# Editing a nanobody against a phage tail assembly chaperone

The starting design is a 113-residue nanobody that rests its three binding loops, CDR1 to CDR3, against a bacteriophage tail assembly chaperone. All structures and binding effects here are computed, not measured in a laboratory.

Target sequence: MQIHTVTGTLPRGIEIGGITYTNFTMREPYLEDLIDAAAQAGGTENGIAFWAEQAVLQLTQVKSVDGQVFNGPFVRSMIKAKADFLALRDAQTRLDMLGNGEPQASEATGI

Starting nanobody: EVQLVESGGGVVQPGGSLRLSCVASRITSSLELMAWYRQTPGNQRDWLATITYSGRTGYADSVKGRFTVSRDNAKNTVYLQMNSLRPEDTALYYCRDELGGYWGQGTLVTVSS

Predicted complex (target, then binder):
């Protein structure tokens, strides 16, 4: 099965071992990721927790501006800034649109 | 500041096995992301394996299938089971608190006949 990926930028970046990573690659989710994210978040009623848990399962790589690479595994506590969470949510939305075969025209979407 | 102490290193013949332990103390965080690295003289430390608090794992291709990372959260201990050891696995092995950036002192593994 061919799986889509997208890249994006974390406005604040996640810190791992004193290194800040701002460039990410995210894959589309498998069904198991949704199940595991729901279990880890205690259900799907807390949407922020659910989407954040799903995001850390979908992340495949982050890079620093200096080219350092971290390939996971990722944990929800790495996502500390709201802006970074929103960037990951945008990537999830883009992946959902690619998986459905829908156009990538989201410039009319507000904040 | 977390303190990490590795143990279990030693001399082993090719094809042998060793189990390394990393005990954490002076814990100021949840130790959410713990990893094993190794280093040979004159080289950078190479990532080998990582384990999350919940037990998700990742492995470098060079050790996948031969090394297994595990943890006992009640004992604040992370393990590295190393099987089918080769001479090129000879190195100083470190555990690391990935999020905090803290390293242990290392434990030496020598694989020779």
């Amino acid at each position: 099965m061919q799986i889509h990926t997208v890249t994006g930028t974390l406005p604040r970046g996640i810190e791992i071992g004193g290194i800040t990573y701002t460039n990410f690659t995210m894959r589309e989710p498998y069904l198991e990721d949704l199940i595991d994210a729901a279990a880890q978040a205690g259900g799907t009623e807390n949407g922020i927790a659910f989407w954040a848990e799903q995001a850390v399962l979908q992340l495949t790589q982050v890079k620093s501006v200096d080219g350092q690479v971290f390939n996971g595994p990722f944990v929800r506590s790495m996502i500390k800034a709201k802006a970074d969470f929103l960037a990951l949510r945008d990537a999830q939305t883009r992946l959902d649109m690619l998986g459905n075969g829908e156009p990538q025209a989201s410039e009319a979407t507000g904040i | 500041e977390v303190q990490l102490v590795e143990s279990g290193g030693g001399v082993v013949q090719p094809g042998g096995s060793l189990r390394l332990s990393c005990v954490a103390s002076r814990i100021t965080s949840s130790l959410e992301l713990m990893a094993w690295y190794r280093q040979t003289p004159g080289n950078q430390r190479d990532w080998l394996a990582t384990i999350t608090y919940s037990g998700r794992t990742g492995y470098a291709d060079s050790v996948k299938g031969r090394f297994t990372v595990s943890r006992d959260n009640a004992k604040n201990t992370v393990y590295l089971q190393m099987n089918s050891l080769r001479p090129e696995d000879t190195a100083l092995y470190y555990c690391r608190d990935e999020l905090g950036g803290y390293w242990g002192q290392g434990t030496l593994v020598t694989v020779s006949s």

Numbering is sequential along each chain, with no antibody scheme applied. CDR2 covers a target loop: T50 and T52 pack on target P73, with T52 also reaching V75, while R56 lies against target L57 and P73 and hydrogen-bonds to the F74 backbone. In CDR1, E32 touches target V75 and hydrogen-bonds to S77. In CDR3, E98 forms a backbone hydrogen bond with target G17, and L99 packs on target M78.

Every edit is in the nanobody. Each mutant is built from and compared with the parent sequence, meaning the best design so far.

## G58R

Problem: G58 in CDR2 only grazes target P73. What does arginine do here?

Solution: Predicted binding is essentially unchanged, so the parent stays. R58 hydrogen-bonds to the target's N71 backbone and packs along N71, G72 and P73, but binder E32 loses contact with target V75. The gain and loss may cancel.

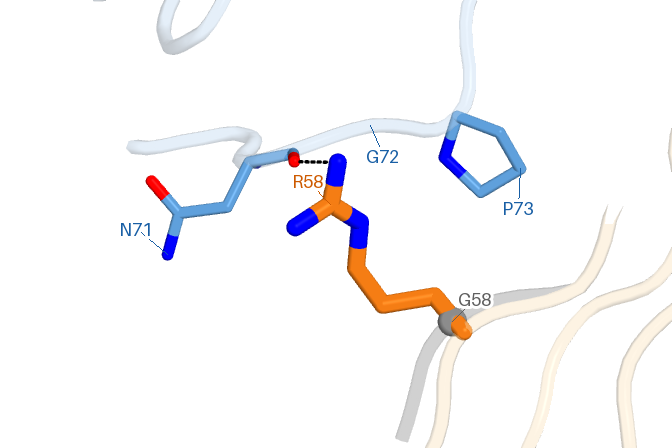
G58R is shown beside target N71, G72 and P73, with the old side chain gray, the new one orange and target residues blue. Here and below, any dashes link polar atoms that lie close in one sampled model; the text goes by what most predictions agree on, which may be fewer bonds.

## G58R/E98G/G100K

Problem: G58R is joined by edits to CDR3, where E98 bonds to target G17 and G100 has no stable contact. How does the combination fare?

Solution: It is predicted to improve binding and becomes the parent sequence. R58 makes the same contacts as before, and E32 again leaves target V75. G98 keeps the G17 bond, which needs only backbone atoms, and K100 finds no lasting partner. Since G58R alone is neutral, the CDR3 edits appear to contribute, though the contacts do not show how.

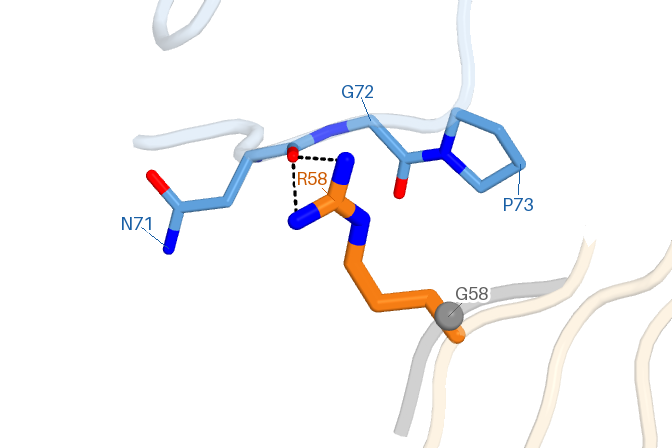
G58R is shown with target N71, G72 and P73.

## S30K/E32L/R58G

Problem: In CDR1, S30 has no stable contact and E32 hydrogen-bonds to target S77, while R58 in CDR2 lines target N71 to P73. What follows from replacing all three?

Solution: The predicted effect is strongly negative, and no reliable pose emerges. Leucine and glycine cannot make the old side-chain hydrogen bonds, a plausible cause, but no single edit can be blamed.

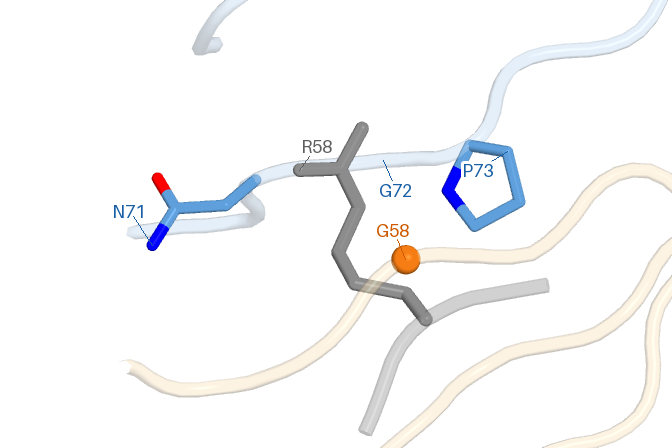
R58G is shown near target N71, G72 and P73.

## R58G

Problem: R58 bonds to the target's N71 backbone and packs along that loop. What if it alone reverts to glycine?

Solution: Predicted binding is weaker. G58 merely brushes target P73, and binder L33 loses its packing on that proline. In this background arginine does help, perhaps by steadying the loop against its neighbors.

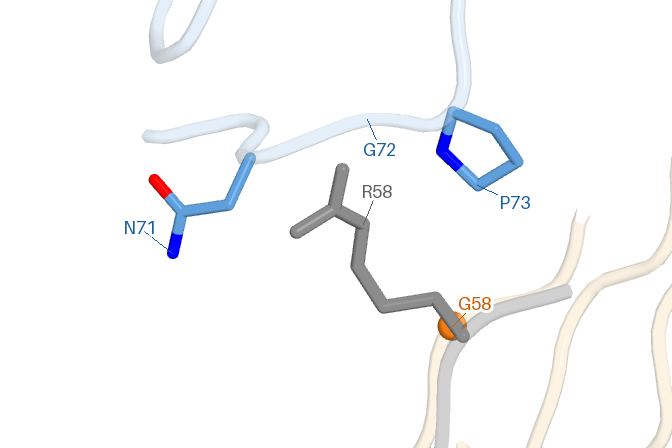
R58G is drawn with target N71, G72 and P73.

## R56W

Problem: R56 in CDR2 packs on target L57 and hydrogen-bonds to the F74 backbone. How does tryptophan compare?

Solution: It is predicted to impair binding severely, leaving the pose uncertain. Arginine offers a flexible hydrocarbon stem for packing and a polar tip for bonding. A rigid indole probably cannot do both here.

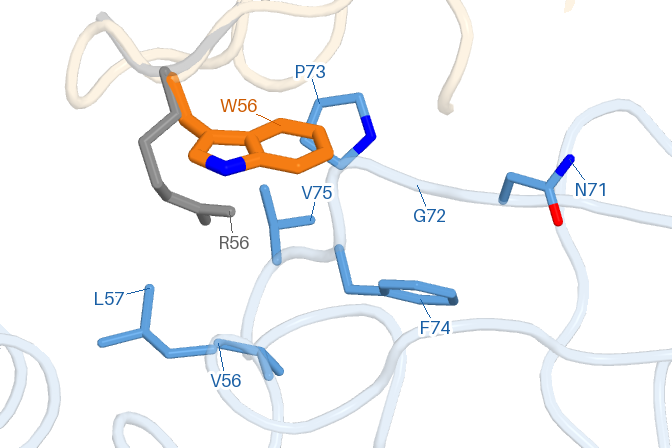
R56W is overlaid on the parent's pose, near target L57, P73 and F74.

## L99W

Problem: L99 in CDR3 packs on target M78 and shares a backbone hydrogen bond with G17. What does a larger hydrophobic residue do?

Solution: The mutant is far inferior by the score and has no dependable pose. The space beside target M78 may suit leucine yet be too tight for tryptophan.

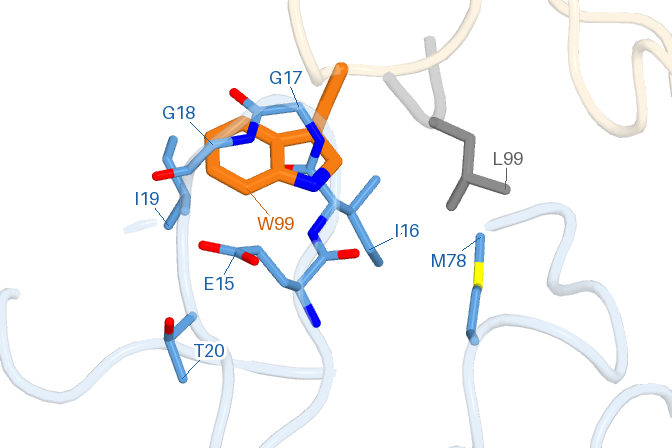
L99W is overlaid on the parent's pose, near target I16, G17 and M78.

## L33V/S54D/L99K

Problem: L33 in CDR1 packs on target P73, S54 in CDR2 skims Q40, and L99 meets G17 and M78. What is the effect of these edits together?

Solution: Predicted binding is much weaker, and the nanobody cannot be placed reliably. Valine shortens one nonpolar contact and lysine brings charge to another. Either could be costly, and S54D may also contribute.

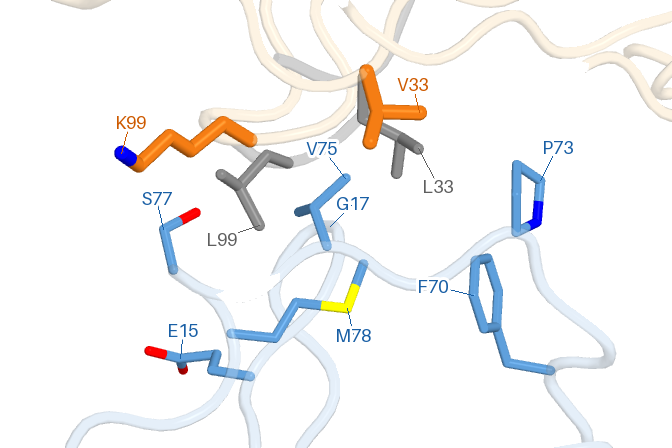
L99K and L33V are overlaid on the parent's pose, near target G17, P73 and M78.

## L33R

Problem: L33 rests on target P73. How does arginine fare in its place?

Solution: The edit is predicted to diminish binding greatly, and no trustworthy pose results. The target surface around P73, V75 and M78 is nonpolar, so it probably accommodates a long, charged side chain poorly.

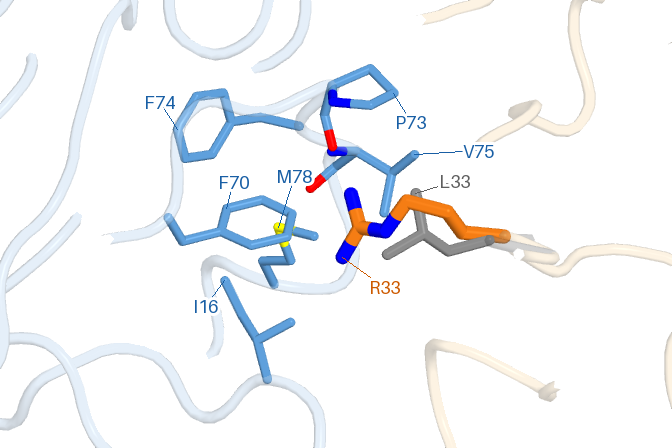
L33R is overlaid on the parent's pose, near target P73, V75 and M78.

## S30R

Problem: S30 in CDR1 makes no lasting contact with the target. What happens with arginine?

Solution: The predicted effect is positive, and S30R joins the parent sequence. R30 has no stable target contact either, so the contacts leave this gain unexplained.

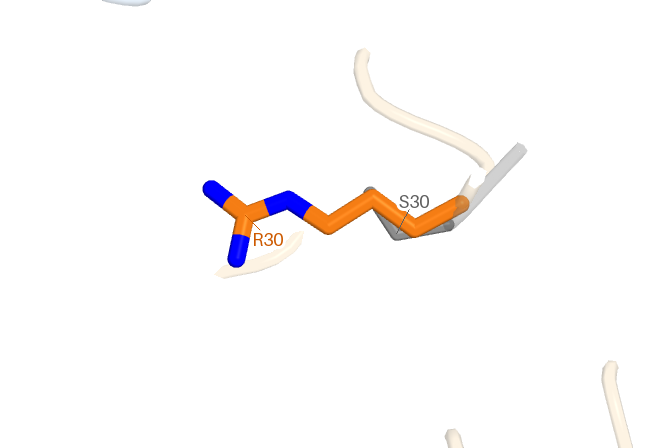
S30R is shown with no target residue close enough to draw.

## G98E

Problem: G98 bonds to target G17 through its backbone. What does restoring glutamate do?

Solution: It is predicted to boost binding and is carried forward. The G17 bond persists, and binder L99 now also packs on target I16. Glutamate is less flexible than glycine and may hold CDR3 in a better shape. E98G was thus possibly a passenger in the earlier combination.

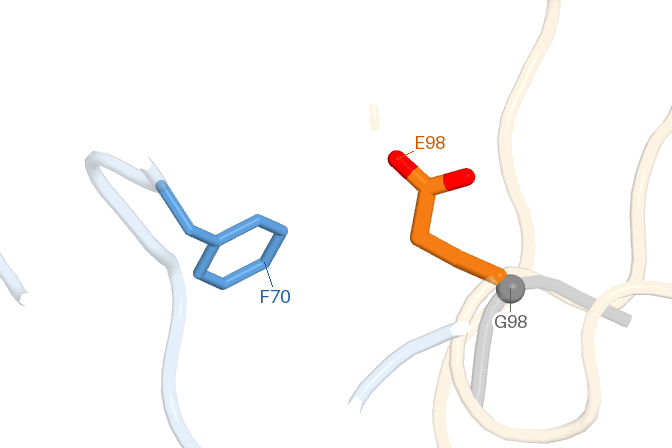
G98E is shown near target F70.

## E32D/R58S/R96Y

Problem: E32 now packs on target S77, R58 bonds to N71 and packs on N71 and P73, and R96 in CDR3 grazes G17. How do these replacements perform?

Solution: The mutant is markedly inferior by the score. D32 hydrogen-bonds to target S77 and Y96 still grazes G17, but S58 retains only a faint touch on P73. Losing arginine's reach is a likely factor, though the edits are not separated.

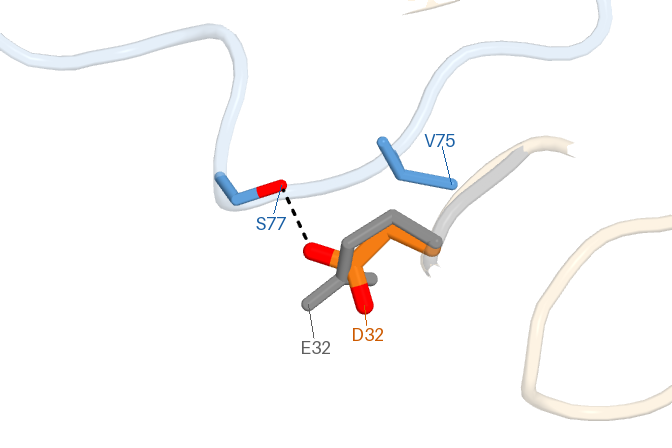
E32D is shown with target V75 and S77.

## S54D/R56T/G101E

Problem: S54 skims target Q40, R56 bridges L57 and F74, and G101 in CDR3 brushes G17. What do threonine and two acidic residues bring?

Solution: The predicted effect is sharply negative, with no settled pose. Threonine is probably too short to span arginine's contacts, although the added charges could also matter.

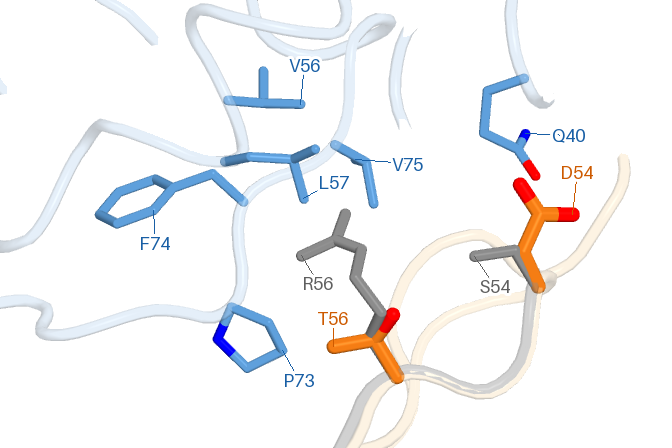
R56T and S54D are overlaid on the parent's pose, near target Q40, L57 and F74.

## R58Y

Problem: R58 bonds to target N71 and lies against P73. Aromatic rings often stack on proline, so what does tyrosine do?

Solution: Predicted binding is far weaker, and the pose is unresolved. Glycine's smaller penalty in an earlier parent suggests that the stiff ring fits badly, beyond simply losing arginine's bond.

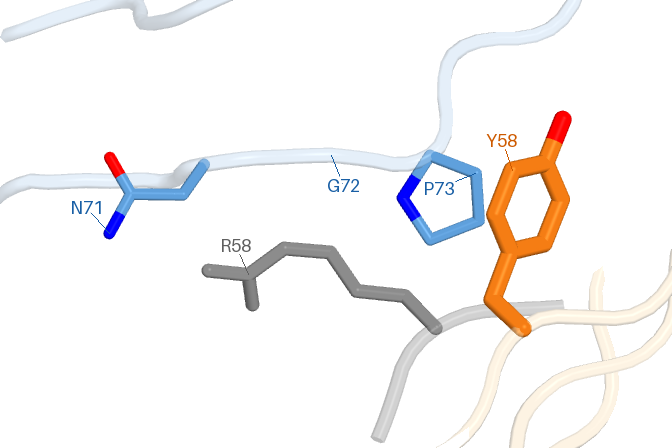
R58Y is shown beside target N71, G72 and P73.

## L33I/R58L/R96E

Problem: L33 packs on target P73, R58 engages N71 and P73, and R96 grazes G17. What results from editing them together?

Solution: The combination is predicted to impair binding heavily. I33 shifts to target V75 and M78, L58 keeps P73 but loses N71, and E96 has no stable contact. Nonpolar packing may not compensate for the missing hydrogen bond, but the cause is not isolated.

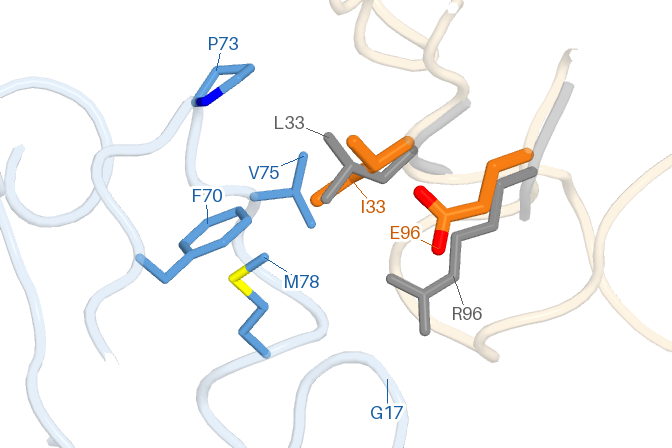
L33I and R96E are shown near target G17, P73, V75 and M78.

## R56F

Problem: R56 packs on target L57 and bonds to the F74 backbone. How does phenylalanine compare?

Solution: It is predicted to diminish binding substantially. F56 loses both contacts and only grazes target P73. Its side chain cannot donate a hydrogen bond, and together with R56W this suggests that the site needs arginine's reach and polar tip.

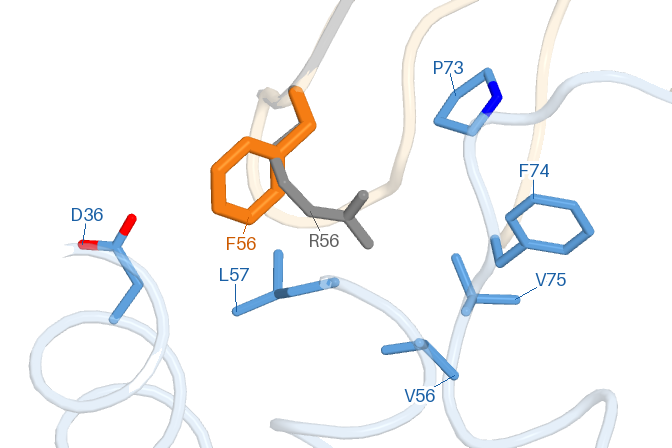
R56F is shown with target L57, P73 and F74.

## L33Y/E98S/G101S

Problem: L33 sits on target P73, E98 bonds to G17, and G101 brushes G17. What do tyrosine and two serines do?

Solution: The predicted effect is strongly negative, and no credible pose is found. Serine can still make a backbone bond, so crowding by Y33 is a reasonable suspect, though the serines might also reshape CDR3.

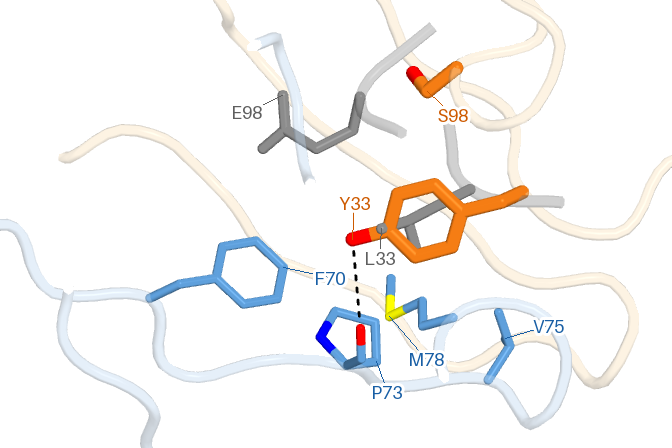
L33Y and E98S are shown near target F70, P73, V75 and M78.

## What this target wants from a binder

The best design carries S30R/G58R/G100K. Its predicted binding is far stronger than that of the starting design, and its interface is modelled with confidence.

Best sequence: EVQLVESGGGVVQPGGSLRLSCVASRITSRLELMAWYRQTPGNQRDWLATITYSGRTRYADSVKGRFTVSRDNAKNTVYLQMNSLRPEDTALYYCRDELKGYWGQGTLVTVSS

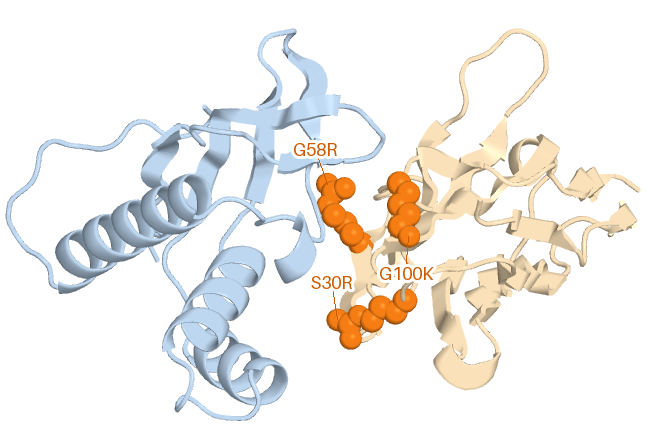
The final complex is shown with the target pale blue, the binder pale orange and side chains that differ from the start as orange spheres.

The predictions favor arginine at binder positions 56 and 58, where long, flexible side chains pack against the target and hydrogen-bond to its backbone at F74 and N71. Between these sites, binder L33, T50 and T52 cover target P73, while E32 rests on target S77 nearby.

In CDR3, the predictions favor leucine at 99, against target I16 and M78, and glutamate over glycine at 98, with both backbones bonding to target G17. R30 helps without a stable contact, while K100 is retained without a test of its own.

The edits to avoid, by these predictions, are aromatic rings at 56, tyrosine or glycine at 58, tryptophan at 99 and arginine at 33. Other replacements at these positions fare poorly too, but only in combinations that leave their individual effects unknown.